The target is a type II toxin-antitoxin system RelE/ParE family toxin.

Target sequence: MNQITFTRRALRDIKKLSLESQHRTELTIDALFDDVRAGDSLHGKWEGYWKLRAGDYRIIYLIKDESHVEIQYVRHRRKAYQRR

Starting nanobody, numbered sequentially along the chain: QVQLVESGGGLVQAGGSLRLSCAASGFTVSDYVIYWYRQAPGKEREWVAAISEGTDTTEYADSVKGRFTISRDNAKNTVYLQMNSLKPEDTAVYYCYVLVDRIYWGQGTQVTVSA

Predicted starting complex, target first:
Amino acid sequence: MNQITFTRRALRDIKKLSLESQHRTELTIDALFDDVRAGDSLHGKWEGYWKLRAGDYRIIYLIKDESHVEIQYVRHRRKAYQRR
Amino acid sequence: QVQLVESGGGLVQAGGSLRLSCAASGFTVSDYVIYWYRQAPGKEREWVAAISEGTDTTEYADSVKGRFTISRDNAKNTVYLQMNSLKPEDTAVYYCYVLVDRIYWGQGTQVTVSA
């Protein structure tokens, strides 16, 4: 099984969600245990980032290596690609 | 070490009741959202219930509302799922789940509801 780690930002983002959104997000992330490329790759200024969709939320992650992903943040679809 | 251990599963007739337990170690159950999921043979894993950190705010899947109750005993560091009015379609392996620093699942406990 692949390793999934979370940034402090990602953990905080998940904790702010409603219970329904939290379980949907966490179940969606579970796909990465089997396939680090389960999401969609991003391009342009987001090159190297990947996303998963969980309802109205987007889960942004990096592939650290072939067996390790790191969840970067979780944001509403309208805000997910804004620069930090 | 974070660990979740489910117990209380078994064979029960339709209309019966069971109480599942999720004993936690390595973290305090009141600090995290704790979930119950279930998976029947040949089906996707399904969310069942959740209980919030710090409060007793709960949510349920539509298929179990009014029949199942999630609760927490902080002194025992244990989360429960009280299942009433059981139906054959409730037959599944039931898992508890928490996100602490990473995702943790319990080993699961089998619930079988006979007609």

All structures and binding outcomes described here are computed predictions, not measurements.

## Candidate 1: A50I and S52A

The binder's A50 and S52, both in CDR2, rest against L19 on a target helix. With A50I and S52A together, the candidate ranks about level with the starting design, which remains the baseline. Both new residues contact L19, and I50 also reaches target H23. The binder's W47 gains a hydrogen bond to H23, while its E59 loses one to the backbone of target E20, so gains and losses may cancel.

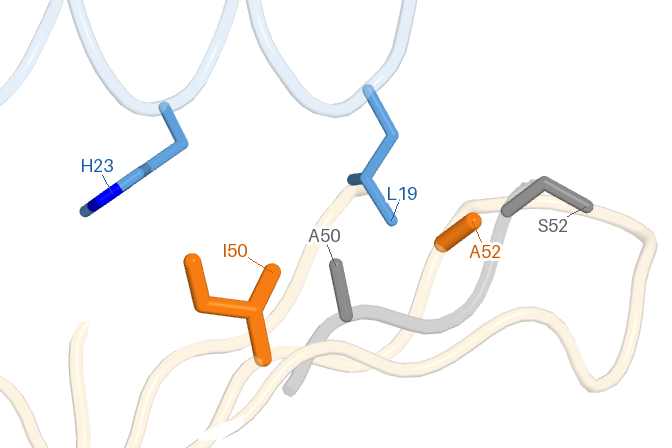
A50I and S52A beside target L19 and H23, with old side chains in gray, new ones in orange and target residues in blue. Throughout, dashed lines are the polar contacts of just the one model drawn; a bond that most other predictions lack is treated as absent in the text.

## Candidate 2: E59R and L99F

E59R changes a CDR2 glutamate that touches target L19 and hydrogen-bonds to the E20 backbone, close to that residue's like charge. L99F changes a CDR3 leucine lying among target F6, L11, I14 and E26. The pair is predicted to bind far worse, and no reliable binding geometry emerges. Phenylalanine may be too bulky for the site, but the two changes cannot be separated.

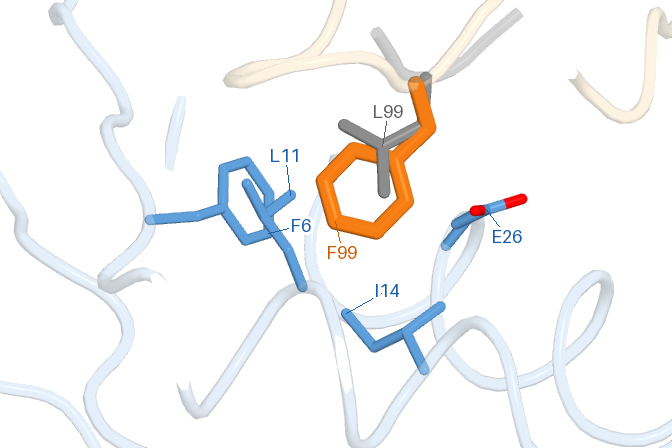
L99F with target F6, L11, I14 and E26.

## Candidate 3: S52E

S52E replaces the small binder serine next to target L19 with an acidic residue. This candidate underperforms by a wide margin in silico, and its position on the target becomes uncertain. A negative charge is probably unwelcome beside a nonpolar leucine that is followed by the acidic E20.

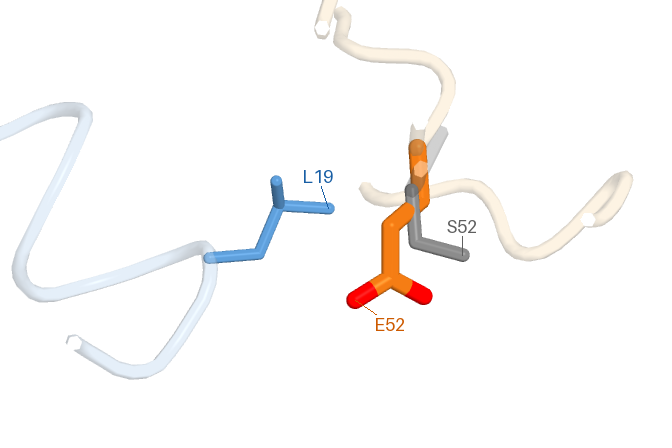
S52E next to target L19.

## Candidate 4: R102E and I103M

In CDR3, R102E alters a residue that only grazes target I4 and F6, while I103M alters one seated against target F6 and F33. The candidate is far superior by the score and becomes the baseline. E102 remains peripheral, but M103 keeps both aromatic contacts and extends to target I29 and D30. The binder's E59 also no longer sits near the like charge of E20. The longer, flexible methionine plausibly fills this surface better, although the charge reversal at 102 may contribute.

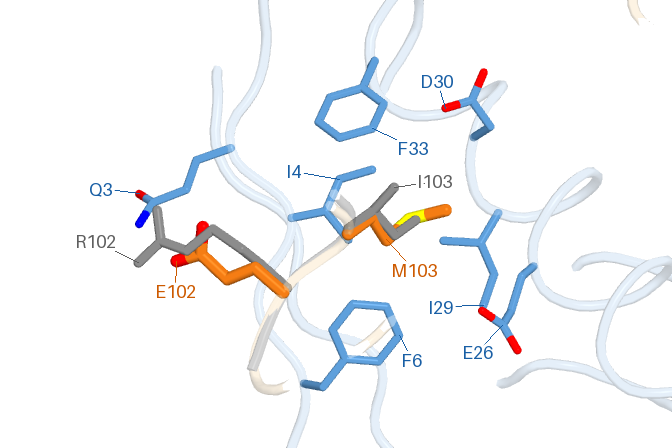
I103M and R102E with target Q3, I4, F6, E26, I29, D30 and F33.

## Candidate 5: Y35Q and V100I

Y35Q replaces a CDR1 tyrosine that leans on target H23 and E26 and hydrogen-bonds to the latter. V100I enlarges a CDR3 residue in marginal contact with target L11. Together they are predicted to stabilize the complex, and both are carried forward. Q35 keeps the bond to E26 without the ring's packing, I100 stays marginal, and the binder's Y97 loses its own bond to E26. A slimmer donor may suit position 35, but the contacts do not clearly explain the gain.

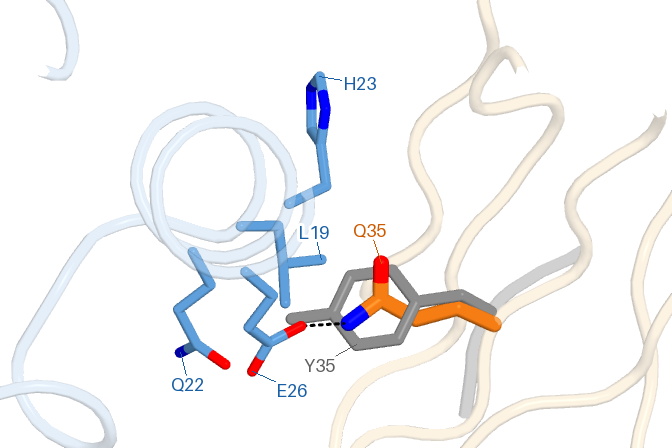
Y35Q with target L19, Q22, H23 and E26.

## Candidate 6: S52D

In the new baseline, the binder's S52 only brushes target L19. S52D ranks worse and is dropped. The aspartate touches L19 just as lightly, so the likely cost, as with glutamate, is a carboxylate beside a hydrophobic surface with no compensating partner.

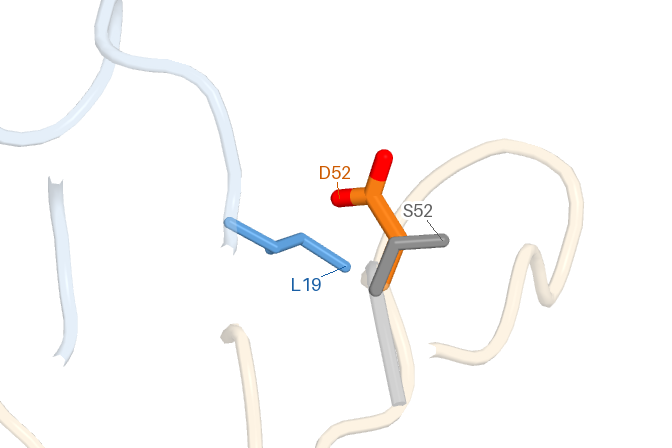
S52D beside target L19.

## Candidate 7: L99K

L99K puts lysine in place of the binder leucine that contacts target F6, L11, I14 and E26. The change is predicted to destabilize the complex severely, leaving no dependable model of the bound state. Although lysine could in principle pair with E26, the site is mostly nonpolar, and a long, charged chain probably cannot reproduce leucine's fit.

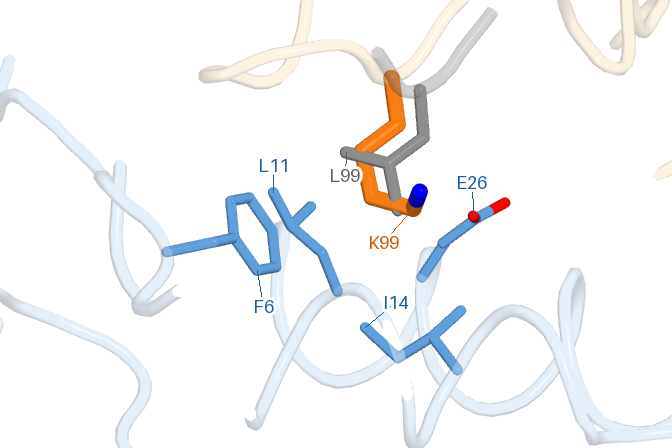
L99K among target F6, L11, I14 and E26.

## Candidate 8: V33T and M103D

V33T adds polarity to a CDR1 position resting on target L19, and M103D replaces the methionine now lying across target F6, E26, D30 and F33. The result is far inferior by the score, and the binder cannot be placed with confidence. Aspartate would give up aromatic contacts and bring negative charge toward two acidic residues. That makes it the likelier cause, though neither change is tested alone.

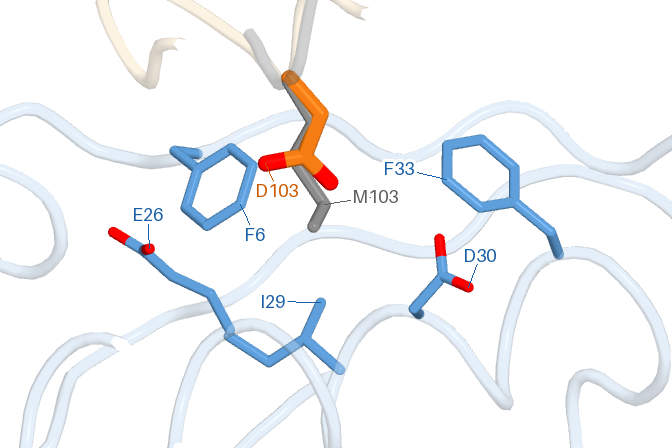
M103D, laid onto the earlier design's pose, with target F6, E26, I29, D30 and F33.

## Candidate 9: L99I

L99I exchanges the binder's leucine for its isomer at the site formed by target F6, L11, I14 and E26. The candidate ranks far worse and has no well-defined pose. Size and hydrophobicity are essentially unchanged, so shape appears to matter: isoleucine branches closer to the backbone, which could disturb either the fit or the loop.

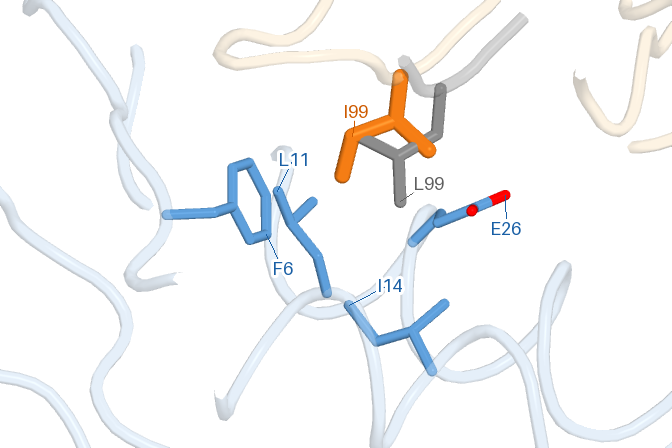
L99I with target F6, L11, I14 and E26.

## Candidate 10: S52Q and E53Y

S52Q and E53Y alter adjacent CDR2 residues that lie at the edge of contact with target L19 and K15, respectively. Predicted binding is essentially unchanged, and the baseline stands. Q52 now settles against L19 and Y53 against K15, while the binder's Y97 regains its bond to target E26. These added contacts bring no net benefit, but tolerance of glutamine suggests that charge, more than length, was the difficulty with S52E.

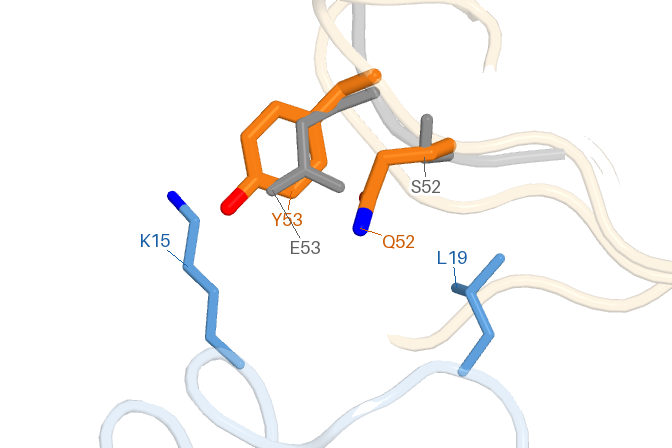
S52Q and E53Y with target K15 and L19.

## Candidate 11: L99V

L99V shortens the binder side chain that meets target F6, L11, I14 and E26. In silico it underperforms heavily, again without a trustworthy bound arrangement. Valine shares isoleucine's early branch and has less reach, so it probably leaves the site poorly filled.

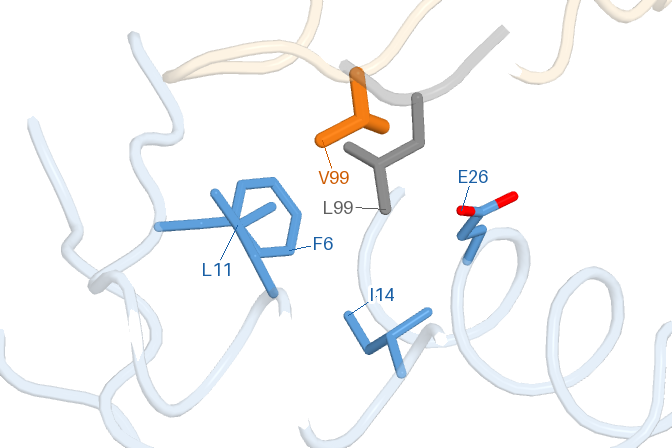
L99V with target F6, L11, I14 and E26.

## Candidate 12: V33T and Q35Y

V33T changes the binder valine on target L19, and Q35Y restores tyrosine where glutamine hydrogen-bonds to target E26. This combination is predicted to bind worse. T33 retains only slight contact with L19, and Y35 bonds to target Q22 instead of E26 while leaning on H23. The binder's E53 gains a salt bridge to target K15 and its Y97 a bond to E26, yet these apparently do not offset the losses. Because a pose survives with T33, the result also points toward M103D as the main problem in candidate 8.

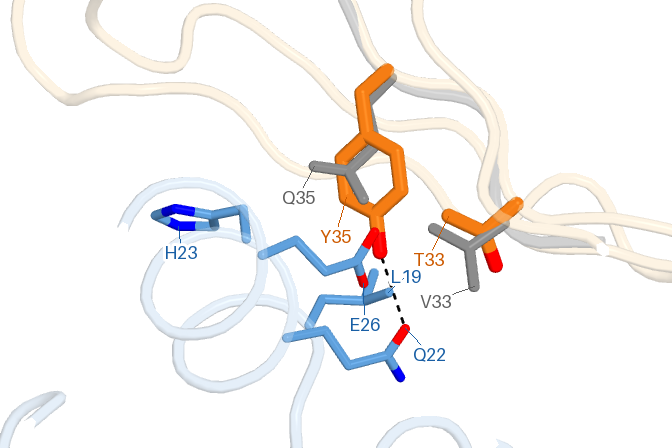
Q35Y and V33T with target L19, Q22, H23 and E26.

## Candidate 13: S52N and L99K

S52N changes the binder serine that skims target L19, and L99K again replaces the leucine among target F6, L11, I14 and E26. The candidate is far inferior by the score, with its binding mode unresolved. L99K alone behaved the same way, so little can be learned about asparagine at 52.

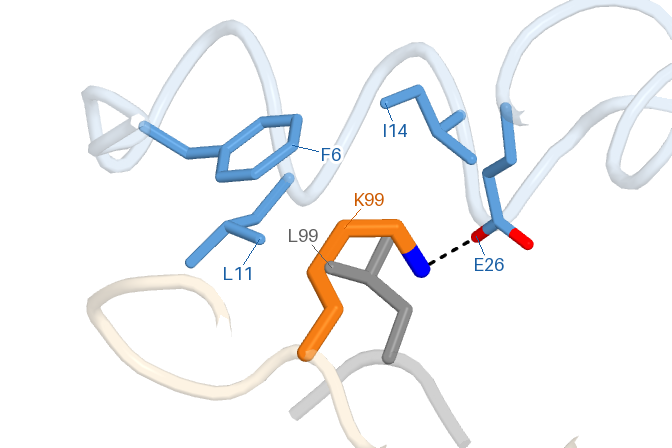
L99K with target F6, L11, I14 and E26.

## Candidate 14: V33A and Q35Y

V33A trims the binder valine that contacts target L19, while Q35Y again replaces the glutamine bonded to target E26. The pair ranks far worse than the baseline. A33 only grazes target L19 and Q22, and Y35 makes the same contacts as in candidate 12. Those two candidates differ only at position 33, so the steeper fall with alanine suggests that valine-like bulk is needed there.

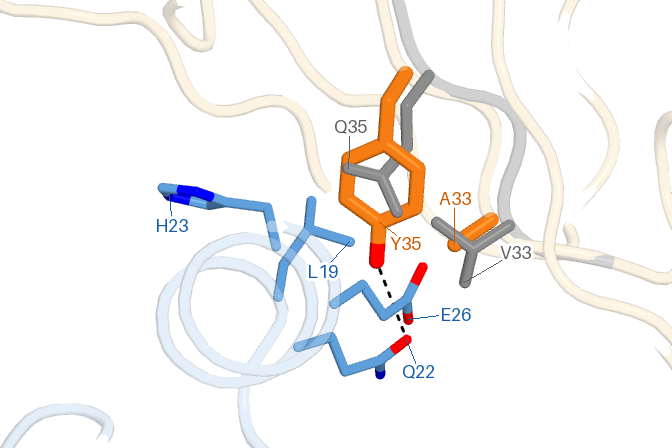
Q35Y and V33A with target L19, Q22, H23 and E26.

## Candidate 15: L99S and D101Y

Within CDR3, L99S replaces the leucine contacting target F6, L11, I14 and E26, and D101Y replaces an aspartate on the fringe of F6 and L11. They are predicted to destabilize the complex greatly, and no convincing pose is found. A small, polar serine probably leaves the nonpolar site vacant, while the tyrosine's own effect is unknown.

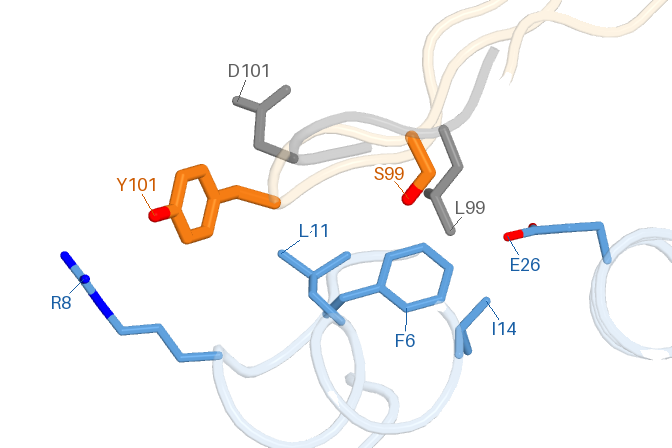
L99S and D101Y with target F6, R8, L11, I14 and E26.

## Candidate 16: A50I

A50I, this time alone, enlarges a binder alanine that now hardly reaches target L19. It outperforms the baseline in silico and takes its place. I50 sits firmly against L19, and the binder's T57 joins it there. Binder Q35 gains contact with target H23 and Y97 recovers its bond to E26, while M103 loses contact with E26. Fuller nonpolar coverage of L19 is the likely benefit. Candidate 1 may have shown no gain because it included S52A or because its background differed.

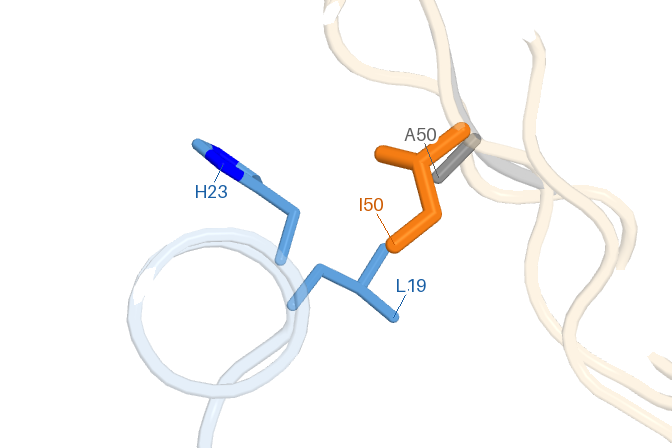
A50I with target L19 and H23.

## Candidate 17: S52A and T57Q

S52A and T57Q change two CDR2 residues that both now rest on target L19. The candidate ranks about the same, so neither change is retained. A52 and Q57 each preserve that contact, which suggests some tolerance for uncharged substitutions at these positions.

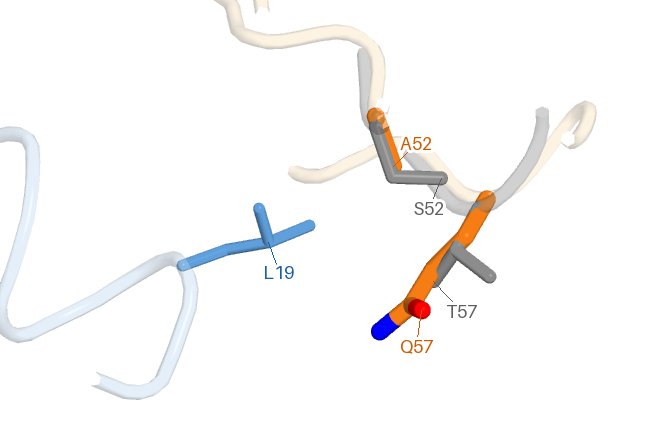
S52A and T57Q around target L19.

## Candidate 18: V33L

V33L lengthens the binder's nonpolar side chain against target L19. It is predicted to bind much worse and is discarded. L33 keeps the L19 contact and also presses on target Q22, so the extra length may crowd the helix. Together with the threonine and alanine variants, this suggests a space closely matched to valine.

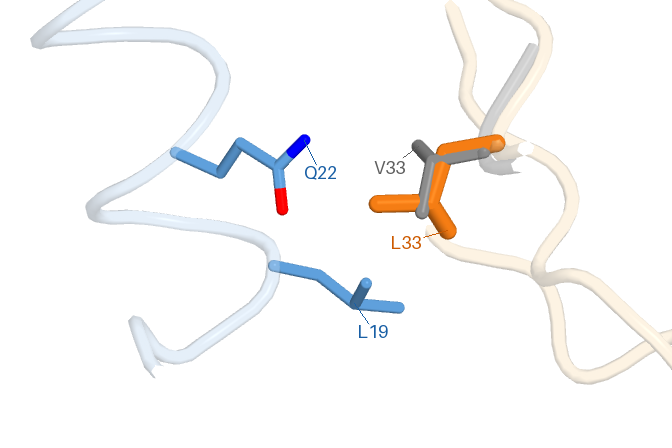
V33L with target L19 and Q22.

## The final design and the target's preferences

The best design is candidate 16, which carries Y35Q, A50I, V100I, R102E and I103M. It ranks far better than the starting nanobody, and its interface is predicted with confidence.

Final sequence: QVQLVESGGGLVQAGGSLRLSCAASGFTVSDYVIQWYRQAPGKEREWVAIISEGTDTTEYADSVKGRFTISRDNAKNTVYLQMNSLKPEDTAVYYCYVLIDEMYWGQGTQVTVSA

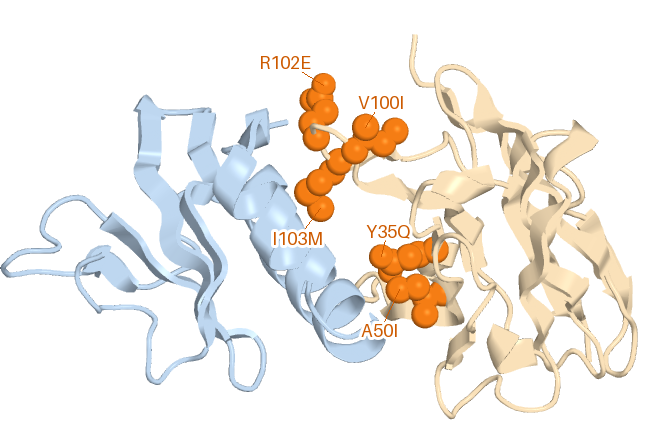
The whole final complex, with the target in pale blue, the binder in pale orange and side chains that differ from the start as orange spheres.

The predictions favor well-fitted nonpolar side chains in two regions. In CDR3, L99 occupies the site formed by target F6, L11, I14 and E26, while a long, flexible M103 spans target F6, I29, D30 and F33. Around target L19, they favor valine at binder position 33 and isoleucine at 50, supported by S52, T57 and E59.

Between these regions, the modelled interface uses binder Q35 and Y97 as hydrogen-bond donors to target E26. Framework residues also take part, although none was varied: W47 rests on target H23, Y37 contacts L27 and bonds to the H23 backbone, and R45 forms a salt bridge with D30.

The predictions argue against replacing the binder's L99, even with its isomer, and against shrinking or enlarging V33. They also disfavor acidic residues at 52 and probably at 103. Added contacts alone are not enough, since this target appears to reward side chains that match its nonpolar surfaces in shape and leave them free of unpaired charge.